Side-chain replacements in a nanobody against aminodeoxychorismate lyase

The target was aminodeoxychorismate lyase from Clostridiales bacterium GWB2_37_7, or possibly one domain of it.

Target sequence: MTLDQVVILASIIEREAKWDKDRKTISAVFHNRLKKNMKLESCATVQYLLKDQKPDLTYEDLKVDSPYNTYMYAGLPIGPISSPGAKSIEAALYPDDVDYLFFFVSKDGSHIFSRTYEEHLNAQNKLK

The site took in helices, strands and loops, and offered a mixture of aromatic, aliphatic and charged side chains. The binder was a 119-residue nanobody, numbered sequentially along its chain rather than by an antibody scheme.

Starting sequence: EVQLQESGGGLVQAGGSLRLSCAASGRTHRGLPEGWFRQAPGKEREFVAEIKWIFDNTYYADSVKGRFTISRDNAKNTVYLQMNSLKPEDTAVYYCAANRISLRRLYYWGQGTQVTVSS

The two are predicted to dock like this:
């Protein structure tokens, strides 16, 4: 990855992670998706495009045609979406060595990770 | 809020077919039906199929690949599950579900429709 790509990825990790313990695993998911040419599908990149901070995104919001929108285009967004801290830069450089491709946010803000989409949906069934 | 209504369940012999429908009403901009899950007696609800609203990407559980087809009618805010080559192990209550984008998870659920496949 180039320096610019590291900063862009770290900016997404910064906005996705609530807890330091999740940063390297979140990074691993994004690295794995990039390697497989999968869309990153980060809500944070869509939130960056909206002028007002919206707690409730809609399907219309996800359809905004922009090179920042990772629901529309595979790969990293065209530029950073935040000023990443050192821990997010470290996580972008040194992701966990895991094969996760999916995550969702639990009630306490921690992330639950999965290898396959079926596992991802089933894990959501168990969330209370 | 968003309300989901399933239909099309029933009793069918093994090898037969059924088509399930899930229609969304209410504040559908917050959640449109995307997928089907099923729950057999004494088991946890499991994933069956999904079609995403943004790109029509489809996903299937391994147990139904090649037999079930999910599709969508955008004009009706409705998702369909065509179930072919039905087996007794497909017997379950089938639920449709919709994602709530702000929560990044499945949130809206229908009441379910019973599918019974006799041997």

All structures and binding effects here were computed, not measured, and may be mistaken. Each mutant was made from and compared with the reference, meaning the best design up to that point.

The F55H and I101D mutant's predicted affinity for the target decreased. In the reference, F55 in CDR2 lay against target K39 and M72, and I101 in CDR3 against target L57, T58, Y59 and L62. The mutant could not be placed reliably. A carboxylate would suit that largely nonpolar patch poorly, but the two effects could not be separated. Neither replacement was kept.

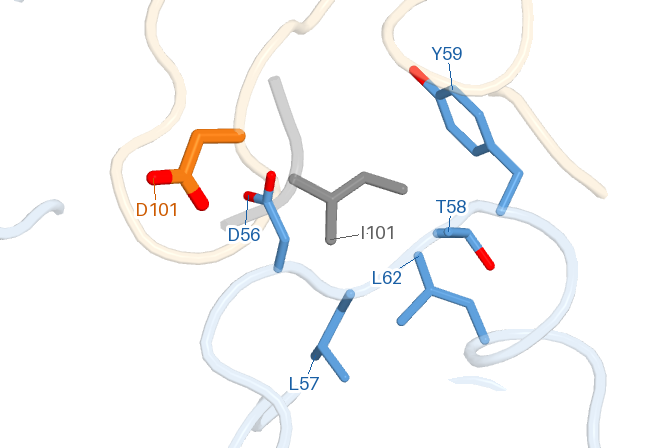
I101D, laid onto the earlier pose, beside target D56, L57, T58, Y59 and L62, with the old side chain gray, the new one orange and target residues blue. Each close-up shows one of several predicted models, with close polar atoms joined by dashes; the text goes by what most predictions agree on, which may be fewer bonds.

As for S102E in CDR3, the binder ended up with better predicted binding. Serine had hydrogen-bonded to target D56. The longer glutamate bonded to the backbone of target L57 instead, and binder L103 came to rest on target V105. These gains apparently outweighed having a negative charge near D56. This mutant became the reference.

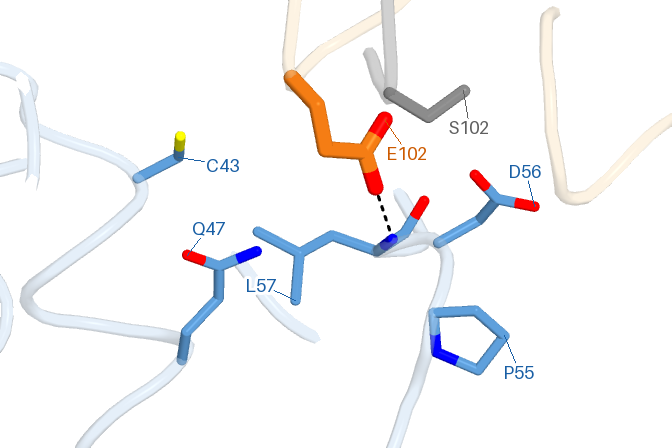
S102E with target C43, Q47, P55, D56 and L57.

Carrying W53G and N99D, the binder was expected to attach much less firmly. W53 in CDR2 had leaned on target Y59, while N99 in CDR3 had no consistent contact. No dependable pose emerged. Glycine removed the nonpolar surface facing the tyrosine, a plausible cost, though the new aspartate could also have disturbed CDR3. Both were dropped.

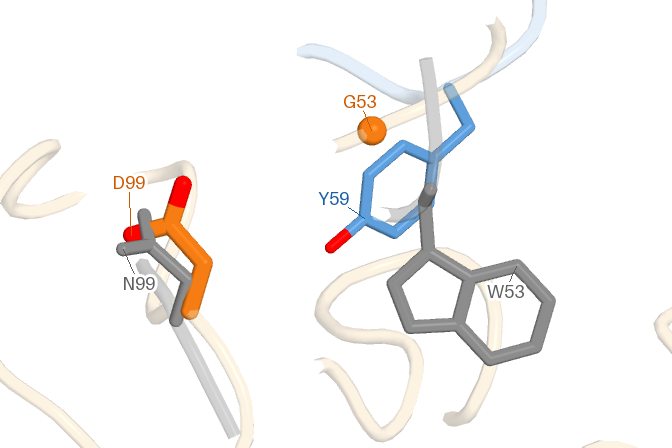
W53G and N99D with target Y59.

With K52R in CDR2, the binder was predicted to be about as strong as the reference. Lysine had only grazed target Y117, whereas arginine formed a salt bridge with target E41. The added ion pair brought no evident benefit, and the reference stood.

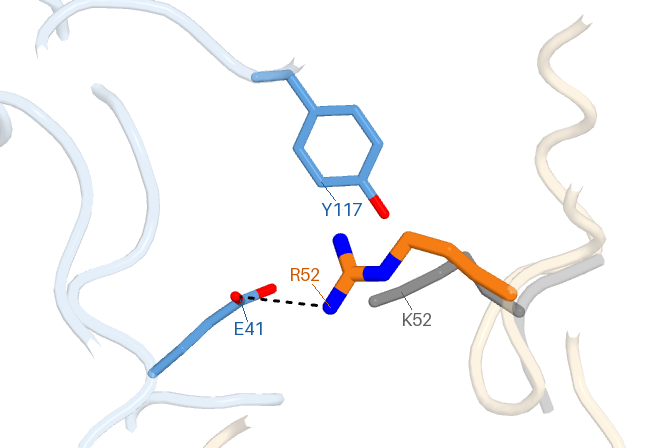
K52R with target E41 and Y117.

The E102R mutant's computed affinity decreased. Arginine removed the like-charge pairing with target D56, but it also gave up the hydrogen bond to the target L57 backbone, bonding to that of P55 instead. Reaching L57 seemed to matter more than complementing the nearby charge. E102 stayed.

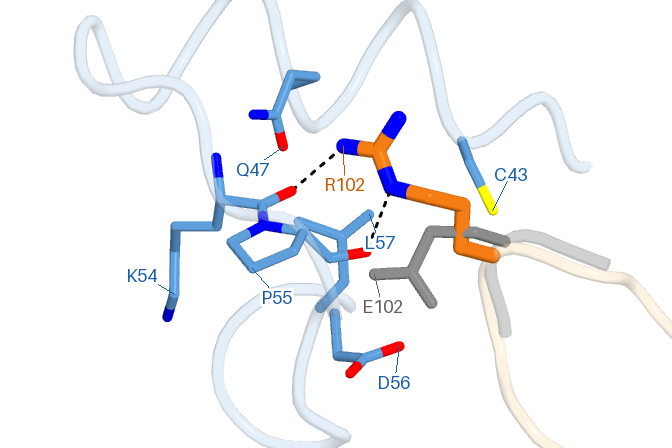
E102R with target C43, Q47, K54, P55, D56 and L57.

As for H29G together with K52R, the binder ended up binding better in the prediction. H29 in CDR1 had rested on target T58. Glycine, small and flexible, formed a main-chain hydrogen bond with the backbone of target Y59, and R52 again paired with target E41. Since K52R alone had made little difference, the gain probably came from H29G, perhaps by letting the loop approach more closely. Both entered the reference.

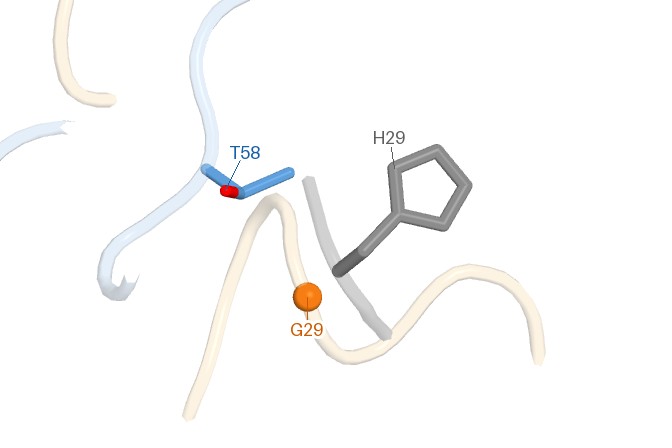
H29G with target T58.

Carrying F55Y and R100Y, the binder was modelled as attaching far less firmly. Y55 kept the phenylalanine's contact with target K39, extended it to E41 and Y71, and hydrogen-bonded to E41 and the Y71 backbone. In CDR3, however, Y100 found no lasting partner where arginine had formed a salt bridge with target D56. Binder R45 and R105 also lost hydrogen bonds to target N125 and V105, respectively. The missing salt bridge was a likely cause, though it was not tested alone. Neither replacement was retained.

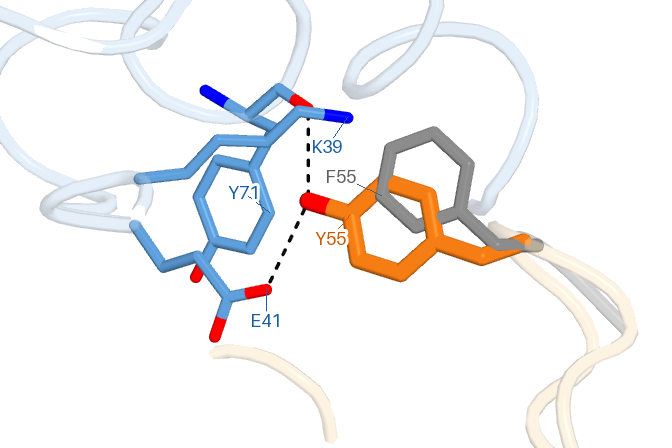
F55Y with target K39, E41 and Y71.

With R105K in CDR3, the binder was predicted to be weaker than the reference. Arginine had lain along target F104, Q124 and L127 and hydrogen-bonded to the V105 backbone. Lysine held on to F104 and Q124 but lost the rest, and framework R45 lost its bond to the backbone carbonyl region of target N125. As the charge was unchanged, the reach and broad guanidinium group of arginine appeared to be what counted. R105 stayed.

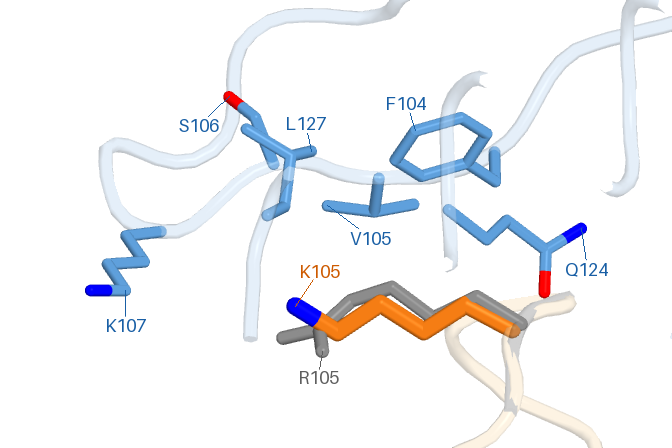
R105K with target F104, V105, S106, K107, Q124 and L127.

The G29L and E34L mutant's predicted affinity fell sharply. Both CDR1 residues had hydrogen-bonded to target Y59, G29 through its main chain, and the mutant had no trustworthy pose. Leucine could have crowded the close approach at 29, and its side chain could not accept a hydrogen bond at 34. Either might have been responsible, and both were discarded.

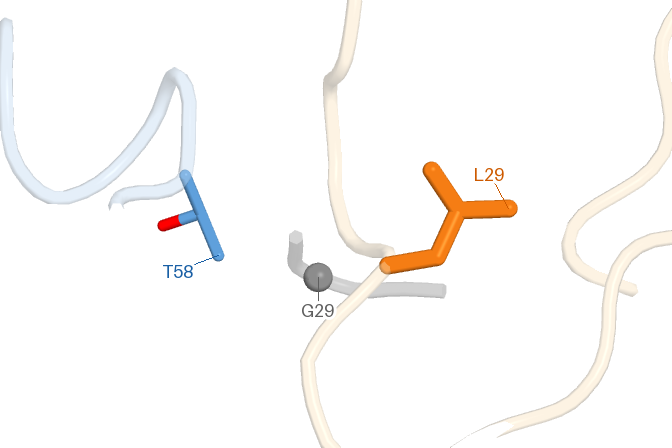
G29L with target T58.

As for L106S in CDR3, the binder ended up with much worse predicted binding. Leucine had bonded to target Q124 through its backbone, which serine could in principle also do, yet the mutant's placement was uncertain. The contacts did not explain this. A bulky side chain may have been needed to hold the loop in shape. The reference was unchanged.

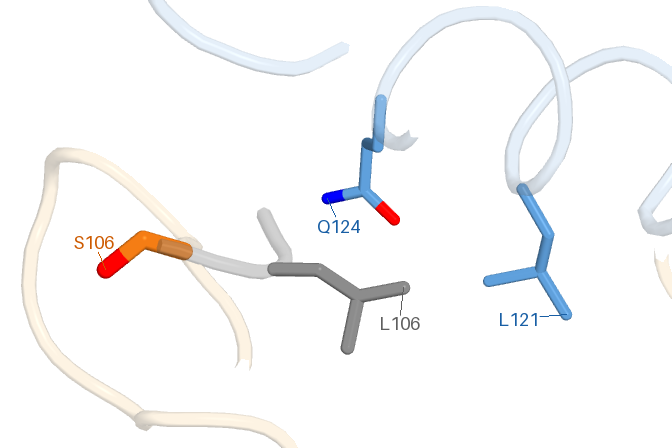
L106S with target L121 and Q124.

Carrying W53L and L106Y, the binder was expected to attach more firmly. L53 still rested on target Y59, so the full tryptophan ring seemed unnecessary. Y106 preserved the backbone bond to target Q124 and added nonpolar contact with L121. Binder E34 now pressed against target Y59 while L32 left it, E102 reached target C43, and R52 exchanged its E41 salt bridge for a hydrogen bond to target Y117. The L121 contact was a reasonable explanation, but the gain belonged to the pair, which became part of the reference.

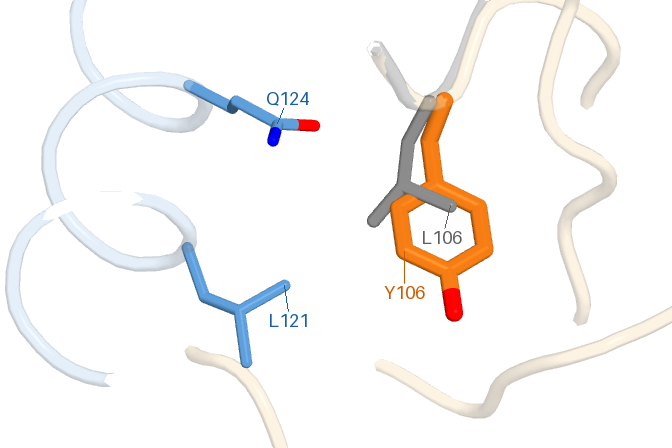
L106Y with target L121 and Q124.

With Y59G and R104M, the binder was predicted to be about as strong as the reference. The binder's own Y59, in CDR2, had lain against target Y117, and glycine lost that contact. R104 in CDR3 had formed a salt bridge with target E16, hydrogen-bonded to the E41 backbone and, through its main chain, to H120, and rested on F103 and F104. Methionine kept only the contact with those phenylalanines, suggesting that a long nonpolar stem supplied much of what this position needed. The pair was not adopted.

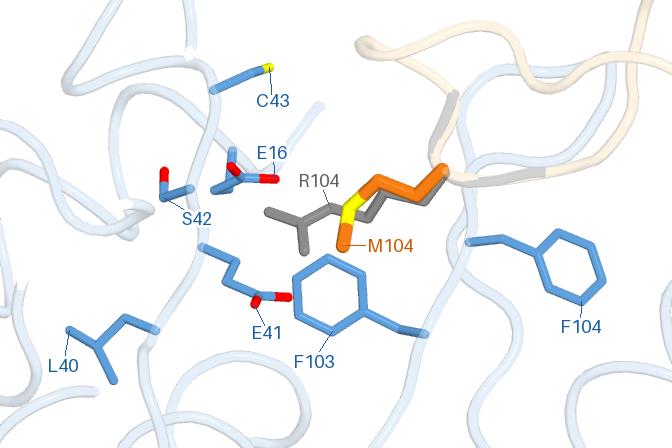
R104M with target E16, L40, E41, S42, C43, F103 and F104.

The E34T and R104G mutant's computed affinity decreased. The shorter T34 lost glutamate's hydrogen bond and packing with target Y59, and G104 merely brushed target F103, F104, H120 and Q124. Binder G29 also lost its bond to target Y59, and Y106 its contact with L121. The contrast with methionine fitted a need for bulk at 104, although E34T could equally have caused the decline. Both were dropped.

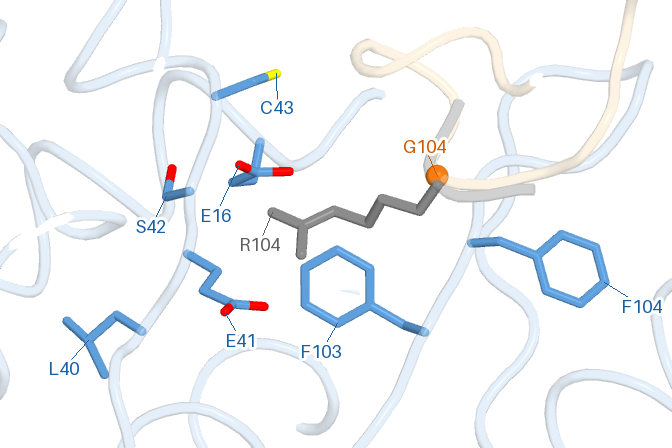
R104G with target E16, L40, E41, S42, C43, F103 and F104.

As for I54A with Y106L, the binder ended up binding much worse in the prediction. I54 in CDR2 had nestled against target L62 and Y71, whereas alanine only skimmed target Y59. L106 retained the bond to target Q124 but not the contact with L121. Binder E34 came away from target Y59, and R52 swung from target Y117 back to E41. Leucine had served at 106 in earlier references, which cast suspicion on I54A without isolating it. The reference stood.

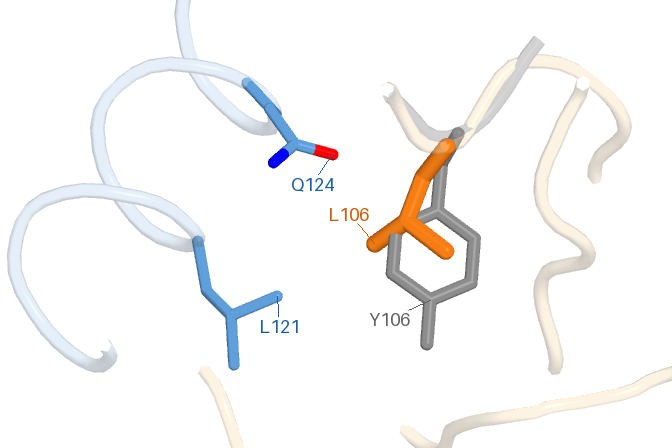
Y106L with target L121 and Q124.

Carrying E102N, the binder was modelled as attaching with about equal firmness. Asparagine removed the charge beside target D56 and hydrogen-bonded to the backbones of target K54, P55 and L57, while contact with C43 and the salt bridge from binder R104 to target E16 disappeared. Glutamate and asparagine both bonded to L57, and serine and arginine had not, supporting that bond as the useful feature. E102 was retained.

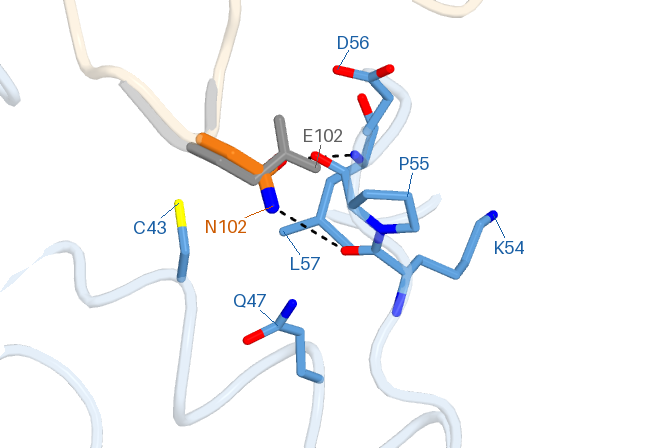
E102N with target C43, Q47, K54, P55, D56 and L57.

With R52M and R105F, the binder was predicted to be far weaker than the reference. Methionine lost the hydrogen bond to target Y117 and made no stable contact in its place. F105, like lysine before it, touched target F104 and Q124 but missed L127 and the V105 backbone. Binder R104 shifted its backbone bond from target H120 to Q124. This agreed with a preference for arginine at 105, though R52M may have shared the cost. Neither was kept.

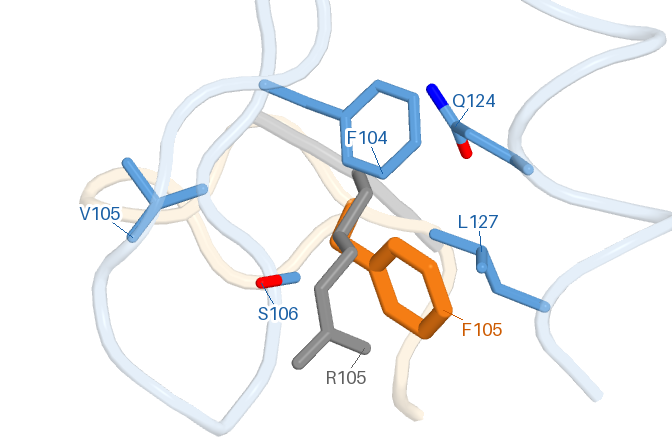
R105F with target F104, V105, S106, Q124 and L127.

The N99F mutant's predicted affinity decreased. Asparagine and phenylalanine alike made only glancing contact with target Y59, so the effect seemed indirect. Binder G29 and R52 lost their hydrogen bonds to target Y59 and Y117, respectively, and Y106 left target L121. A large ring at the base of CDR3 may have displaced the surrounding loops. N99 stayed.

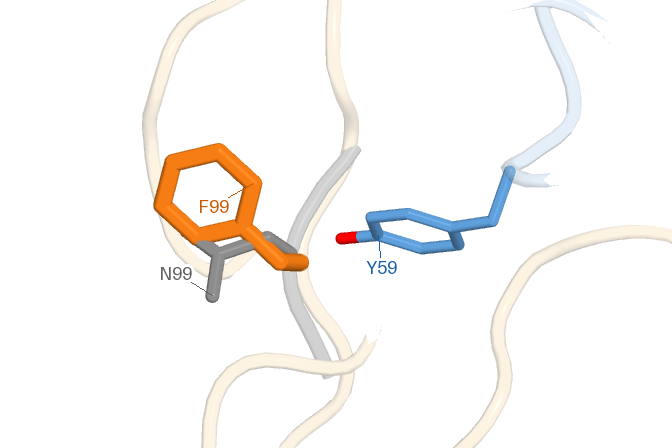
N99F with target Y59.

The best design overall carried H29G, K52R, W53L, S102E and L106Y. It was predicted to bind far better than the starting nanobody, and its interface was modelled with confidence.

Final sequence: EVQLQESGGGLVQAGGSLRLSCAASGRTGRGLPEGWFRQAPGKEREFVAEIRLIFDNTYYADSVKGRFTISRDNAKNTVYLQMNSLKPEDTAVYYCAANRIELRRYYYWGQGTQVTVSS

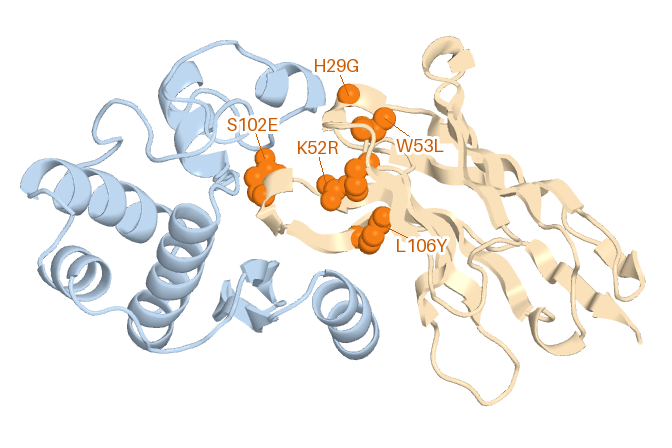
The final complex, with the target pale blue, the binder pale orange and side chains that differ from the start as orange spheres.

The predictions favored a binder that surrounded target Y59 and its loop. That meant glycine at 29 for a backbone hydrogen bond, glutamate at 34 for a side-chain bond, and sizeable nonpolar residues at 53, 54 and 101 against target Y59, L62 and Y71. Arginine at 100 paired with target D56, and position 102 did best with a polar side chain that reached the L57 backbone, either glutamate or asparagine. At the target's strands and neighbouring helix, the predictions favored a long side chain at 104 against F103 and F104, arginine at 105 to reach V105 and L127, and a large residue at 106, with tyrosine covering L121. Of these preferences, only those at 102 and 105 and the cost of a small residue at 106 were tested singly, so the rest were less certain.

The predictions argued against arginine at 102, lysine at 105, serine at 106 and phenylalanine at 99, and more tentatively against shrinking or charging the nonpolar contacts. Adding a salt bridge or matching a nearby charge was not enough by itself. The favored designs combined hydrogen bonds to the target's backbone with close nonpolar contact.